The binder covers a patch of strand on its target, where hydrophobic side chains and exposed backbone lie between charged residues, along with the edge of a neighbouring helix. The target is the FDX-ACB domain of the phenylalanine–tRNA ligase beta subunit from Syntrophus aciditrophicus, and the binder is a nanobody.

Target sequence: SRYPESSRDVAFVIDQDVEADGMLNIALNAREELLENVCIFDVYAGAGVPEGKKSLGLRFTYRSYSATLTDDEVSRVHSKIVQRIIDQTGARVR

Starting nanobody: QVQLQESGGGLVQAGGSLRLSCAASGSISDTNSMGWYRQAPGKQRELVAAINIDGQTVYANSVKGRFTISRDNAANTVYLQMNSLKPEDTAVYYCNVNILLDEDKTEEYWGQGTQVTVSS

Numbering runs sequentially along each chain and follows no antibody scheme. Structures and outcomes alike are computed rather than measured, reflecting how a structure prediction model rates each variant's interface. Each round changes the current lead, the best design so far, which is replaced only when a variant ranks higher.

## Round 1: position 96

What does lysine in place of Asn96 do in the binder's CDR3? Predicted affinity is far lower. Asn96 only grazes the target's Cys39 and Ile40, and with lysine the binder cannot be placed reliably. A long, charged side chain may fit poorly beside these nonpolar residues.

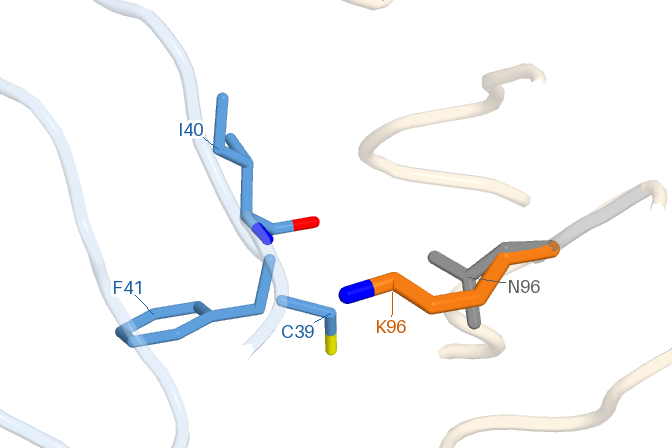
Lysine (orange) in place of Asn96 (gray), laid onto the earlier design's pose, with target Cys39, Ile40 and Phe41 in blue. Dashes in these pictures mark polar contacts in a single prediction; the description keeps to bonds found in a majority of the models.

## Round 2: positions 50 and 100

How about isoleucine in place of Ala50 in CDR2, with arginine in place of Leu100 in CDR3? The pair ranks higher and becomes the current lead. Ile50 rests against target Ile40, as alanine does, but offers more hydrophobic surface. Arg100 forms a salt bridge with target Asp42, where leucine has no lasting partner. Either change could account for the gain, which comes despite some contacts lost elsewhere.

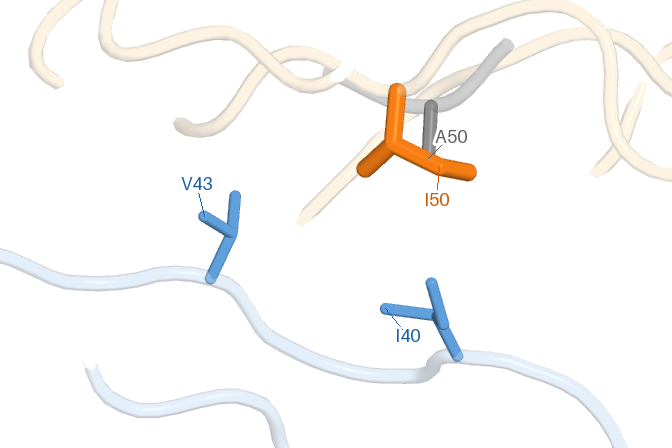
Isoleucine in place of Ala50, with target Ile40 and Val43.

## Round 3: position 106

What follows from glutamate in place of Thr106 in CDR3? Predicted affinity decreases. Threonine lies against target Phe41 and hydrogen bonds to target Arg59, partly through its own backbone. Glutamate trades all this for a salt bridge with Arg59, which apparently does not make up for the close fit.

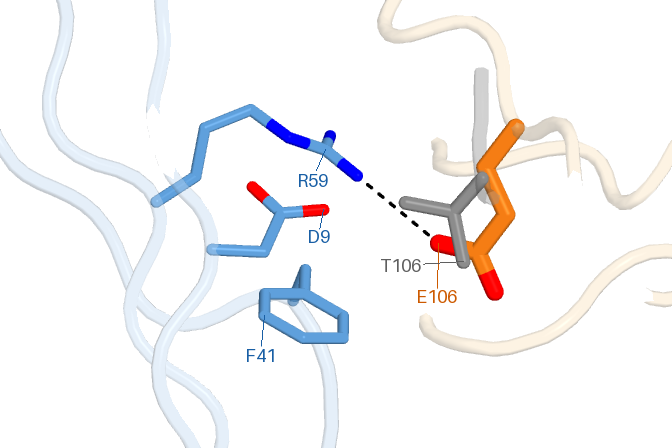
Glutamate in place of Thr106, with target Asp9, Phe41 and Arg59.

## Round 4: position 56

How does tyrosine in place of Gln56 fare in CDR2? It is predicted to be advantageous and is carried forward. Glutamine touches target Tyr44 and Ala45 and hydrogen bonds to the Ala45 backbone. Tyrosine gives up that bond but spreads across target Val43, Tyr44, Ala45 and Lys54, while binder Ile50 also reaches Val43. The broad ring probably covers this surface better.

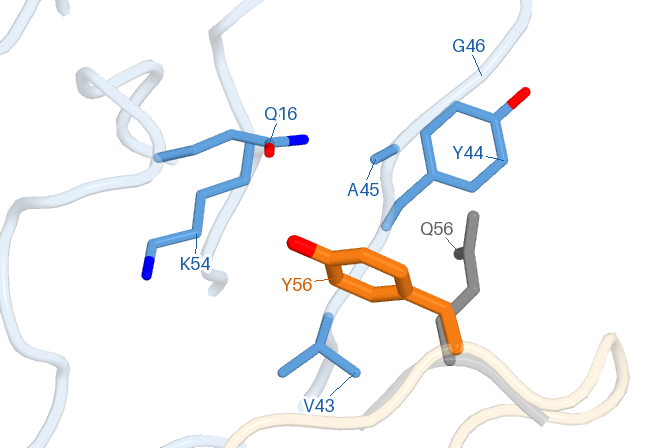
Tyrosine in place of Gln56, with target Val43, Tyr44, Ala45 and Lys54.

## Round 5: positions 56 and 100

What happens with aspartate in place of Tyr56 and leucine in place of Arg100? The variant ranks far lower. The short aspartate only skims the surface that tyrosine covers, and leucine cannot keep the salt bridge to target Asp42. Both losses may contribute.

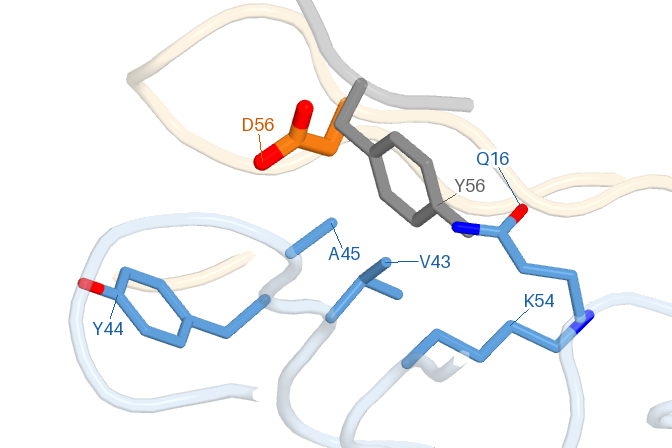
Aspartate in place of Tyr56, with target Val43, Tyr44, Ala45 and Lys54.

## Round 6: position 56

What about serine in place of Tyr56, on its own? This is predicted to be very damaging. No reliable bound arrangement emerges, so there are no new contacts to inspect, but serine is presumably too small to replace the ring's packing.

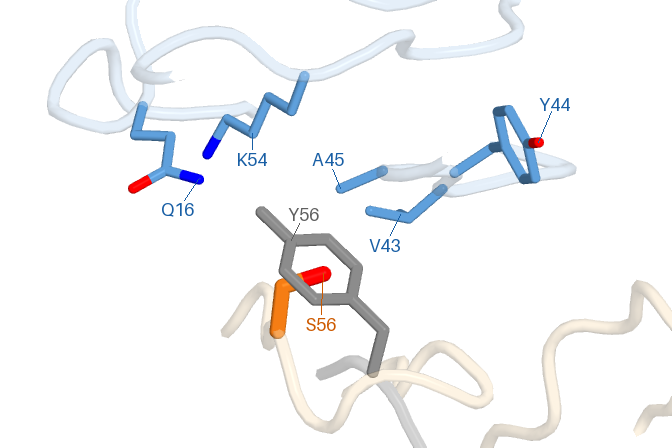
Serine in place of Tyr56, with target Val43, Tyr44, Ala45 and Lys54.

## Round 7: positions 56 and 106

Where do histidine in place of Tyr56 and arginine in place of Thr106 leave the design? Predicted affinity is much lower. Of tyrosine's target partners, the smaller ring keeps only Ala45. Arg106 still touches target Phe41 but loses the hydrogen bonds to target Arg59, whose positive charge it shares. Either site could be responsible.

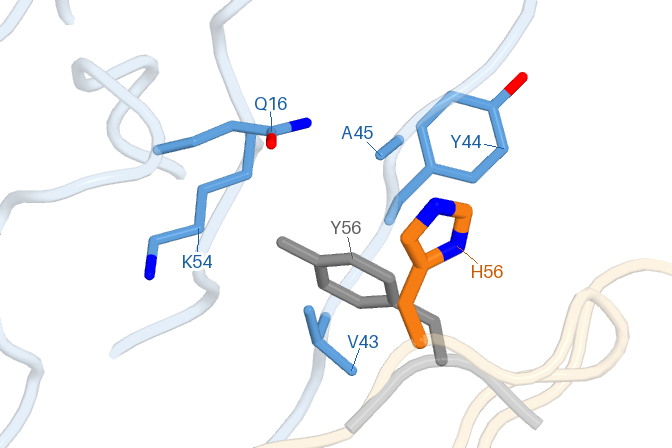
Histidine in place of Tyr56, with target Val43, Tyr44, Ala45 and Lys54.

## Round 8: positions 50 and 104

What comes of threonine in place of Ile50, with asparagine in place of Asp104 in CDR3? Together they are predicted to be very harmful. The smaller, more polar threonine keeps target Ile40 but loses Val43, and Asn104 gives up a faint contact with target Asp9. Binder Tyr56 also slips off target Lys54. Looser packing is a plausible cause, though the lost charge may matter too.

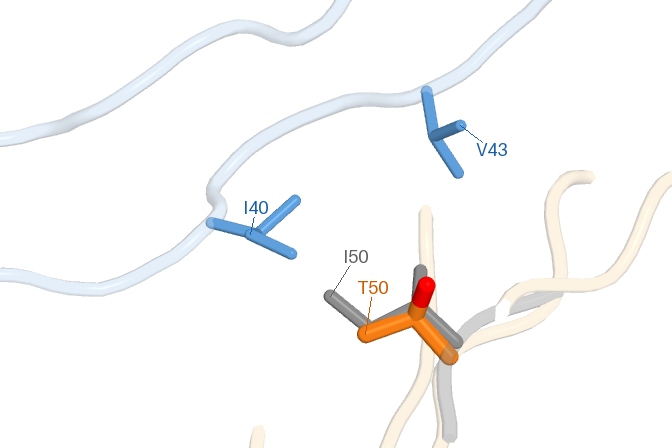
Threonine in place of Ile50, with target Ile40 and Val43.

## Round 9: position 98

How does the design respond to arginine in place of Asn98 in CDR3? It ranks far lower. The compact asparagine sits against target Phe41, while the arginine variant has no dependable placement. There may be too little room for a long, charged side chain.

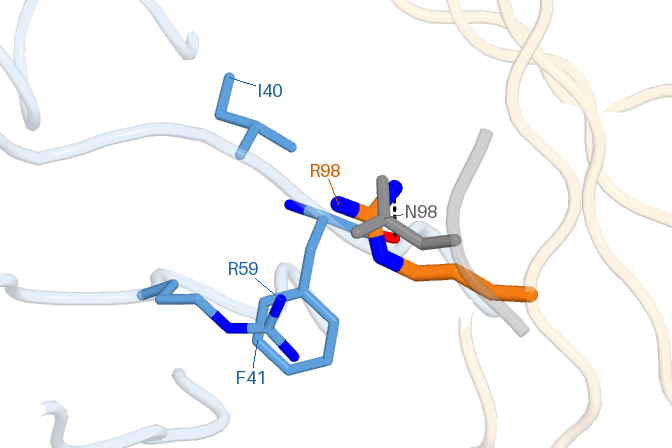
Arginine in place of Asn98, with target Ile40, Phe41 and Arg59.

## Round 10: positions 52 and 100

What is the effect of serine in place of Asn52 in CDR2 and serine in place of Arg100? Predicted affinity decreases sharply. Ser52 still touches target Val43 but lacks asparagine's hydrogen bond to its backbone, and Ser100 merely brushes target Asp42, with no salt bridge. The binder also shifts, perhaps because both polar anchors go at once.

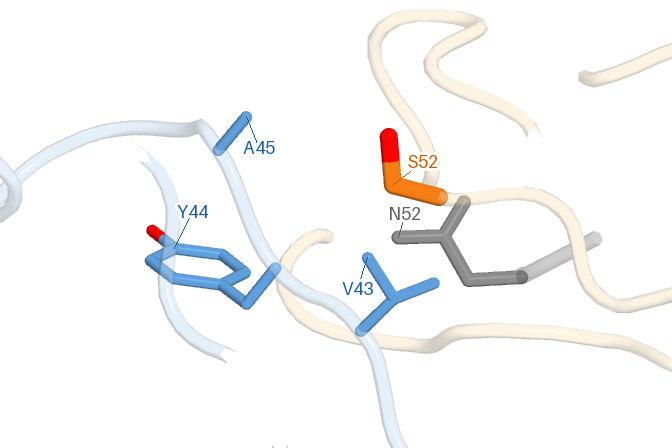
Serine in place of Asn52, with target Val43, Tyr44 and Ala45.

## Round 11: positions 96 and 104

What about arginine in place of Asn96, with asparagine in place of Asp104? The combination is predicted to be highly damaging. Arg96 gains packing and a hydrogen bond to the backbone at target Phe41, but brings its positive charge close to target Arg59. Position 104 swaps a faint contact with target Asp9 for one with Arg94, and the binder shifts. Repulsion and displacement may outweigh the new contacts.

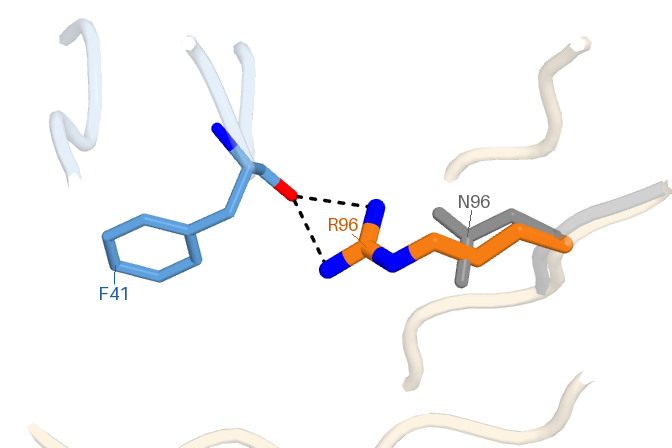
Arginine in place of Asn96 beside target Phe41, with the old binder laid onto the new pose.

## Round 12: positions 107 and 108

What do proline in place of Glu107 and glutamine in place of Glu108 do in CDR3? Predicted affinity increases, and both join the current lead. Pro107 grazes target Arg59, whereas Glu107 has no stable partner. Gln108 stays against Arg59 without glutamate's salt bridge, and binder Thr106 loses a hydrogen bond to the same residue. The contacts do not explain the gain, though proline may steady the loop.

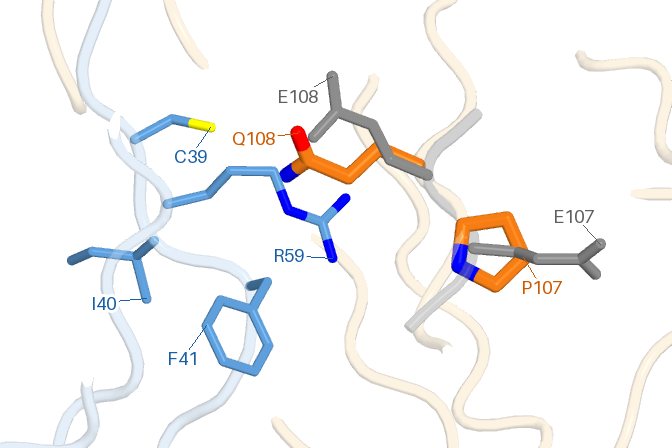
Proline in place of Glu107 and glutamine in place of Glu108, with target Cys39, Ile40, Phe41 and Arg59.

## Round 13: positions 99 and 104

How do valine in place of Ile99 and tyrosine in place of Asp104 fare? They are predicted to be tolerated, ranking about level with the current lead, and are not carried forward. Neither CDR3 position holds a lasting contact with the target before or after, which probably explains the tie.

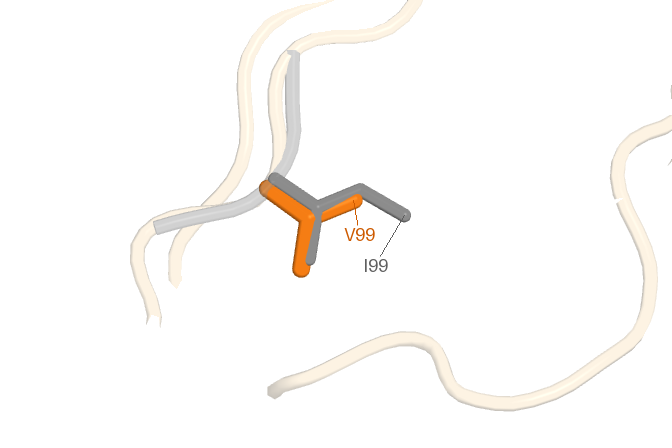
Valine in place of Ile99, with no target residue near enough to draw.

## Round 14: positions 59 and 98

What happens with glutamine in place of Tyr59 in the binder's CDR2 and aspartate in place of Asn98? Predicted affinity is lower. Gln59 loses a light touch on target Asp21, while Asp98 stays against target Phe41, and contacts even appear elsewhere. The contacts give no clear cause, but burying a charge against a nonpolar ring could be costly.

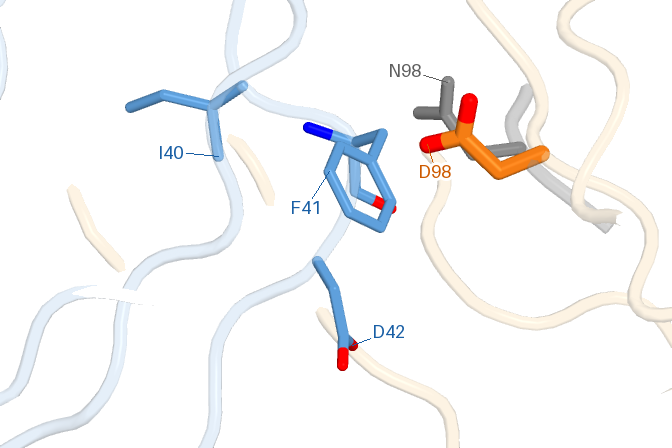
Aspartate in place of Asn98, with target Ile40, Phe41 and Asp42.

## Round 15: positions 50 and 96

How about leucine in place of Ile50 and aspartate in place of Asn96? This pair ranks much lower. Leucine keeps target Ile40 and Val43 and adds Asp42, while Asp96, like asparagine, hardly reaches Ile40. Elsewhere, binder Leu47, Tyr56 and Gln108 lose packing. Leucine's different branching or the new charge may unsettle the fit.

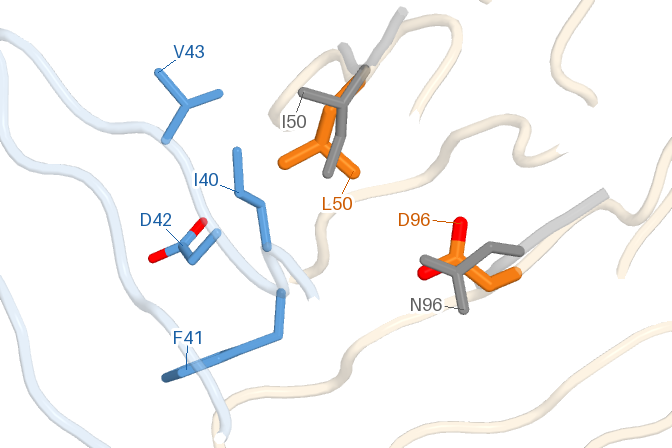
Leucine in place of Ile50 and aspartate in place of Asn96, with target Ile40, Phe41, Asp42 and Val43.

## Round 16: positions 56 and 98

What results from valine in place of Tyr56 and arginine in place of Asn98? Predicted affinity decreases steeply. No trustworthy complex emerges to show what becomes of the packing along target Phe41 to Ala45. Arg98 alone has a similar effect in round 9, so valine's share is unknown.

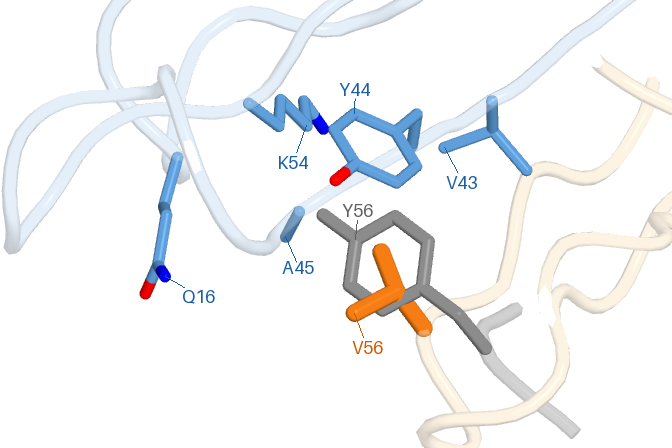
Valine in place of Tyr56, with target Val43, Tyr44, Ala45 and Lys54.

## Round 17: positions 50 and 56

Where do alanine in place of Ile50 and aspartate in place of Tyr56 take the design? They are predicted to be strongly harmful. Alanine reaches target Ile40 but not Val43, and aspartate scarcely meets the surface under the tyrosine ring. Some of the starting design's contacts return, apparently without compensating for the thinner packing.

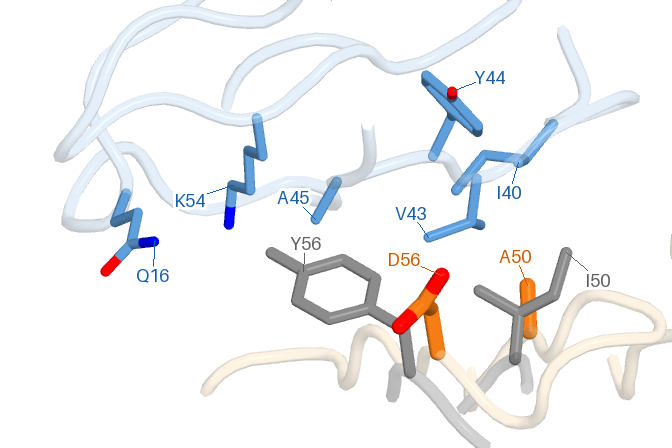
Alanine in place of Ile50 and aspartate in place of Tyr56, with target Ile40, Val43, Tyr44, Ala45 and Lys54.

## Round 18: positions 58 and 106

What do threonine in place of Val58 in CDR2 and leucine in place of Thr106 bring? Predicted affinity is far lower. Position 58 moves its contact from target Val43 to Ala20. Leu106 keeps the backbone hydrogen bond to target Arg59 but lies against target Asp9 instead of Phe41. Both changes take packing away from the hydrophobic strand, which may explain the drop.

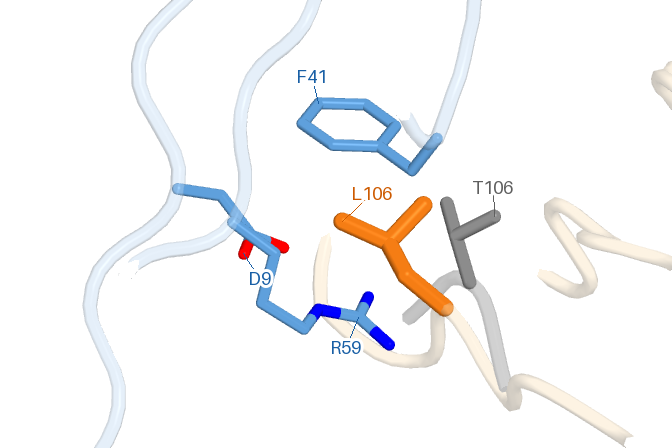
Leucine in place of Thr106, with target Asp9, Phe41 and Arg59.

## What this target wants

The best design comes from round 12 and ranks far higher than the start. It carries Ile50, Tyr56, Arg100, Pro107 and Gln108.

Final nanobody: QVQLQESGGGLVQAGGSLRLSCAASGSISDTNSMGWYRQAPGKQRELVAIINIDGYTVYANSVKGRFTISRDNAANTVYLQMNSLKPEDTAVYYCNVNIRLDEDKTPQYWGQGTQVTVSS

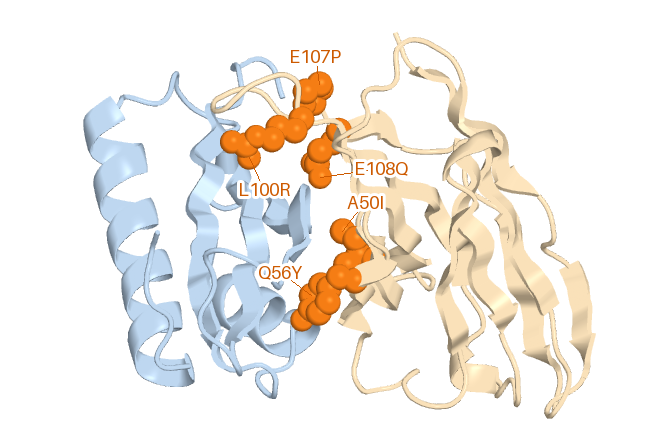
The whole final complex, with the target in pale blue, the binder in pale orange and the side chains that differ from the start as orange spheres.

The predictions favor close packing along the target from Cys39 to Ala45. The clearest preference is for tyrosine at binder position 56, the only change predicted to be helpful in isolation. Hydrophobic Ile50 and Val58 join it around target Val43, although changes at those positions are tested only in pairs.

Polar groups complete the modelled interface. Binder Ser33, Tyr37 and Asn52 hydrogen bond to the strand's backbone, and a compact threonine at 106 links target Phe41 and Arg59, with binder Asn98 and Gln108 alongside. Framework residues Leu47, Ala60 and Asn61 cover the target's helix edge. Arg100 and the Pro107–Gln108 pair are worth keeping, but their individual roles are unresolved, and Arg100's salt bridge is not among the final model's steady contacts.

The predictions also favor leaving small, neutral asparagines at binder positions 96 and 98. They argue against long, positive side chains there, against shrinking Tyr56, and against trading Thr106's fit for a salt bridge.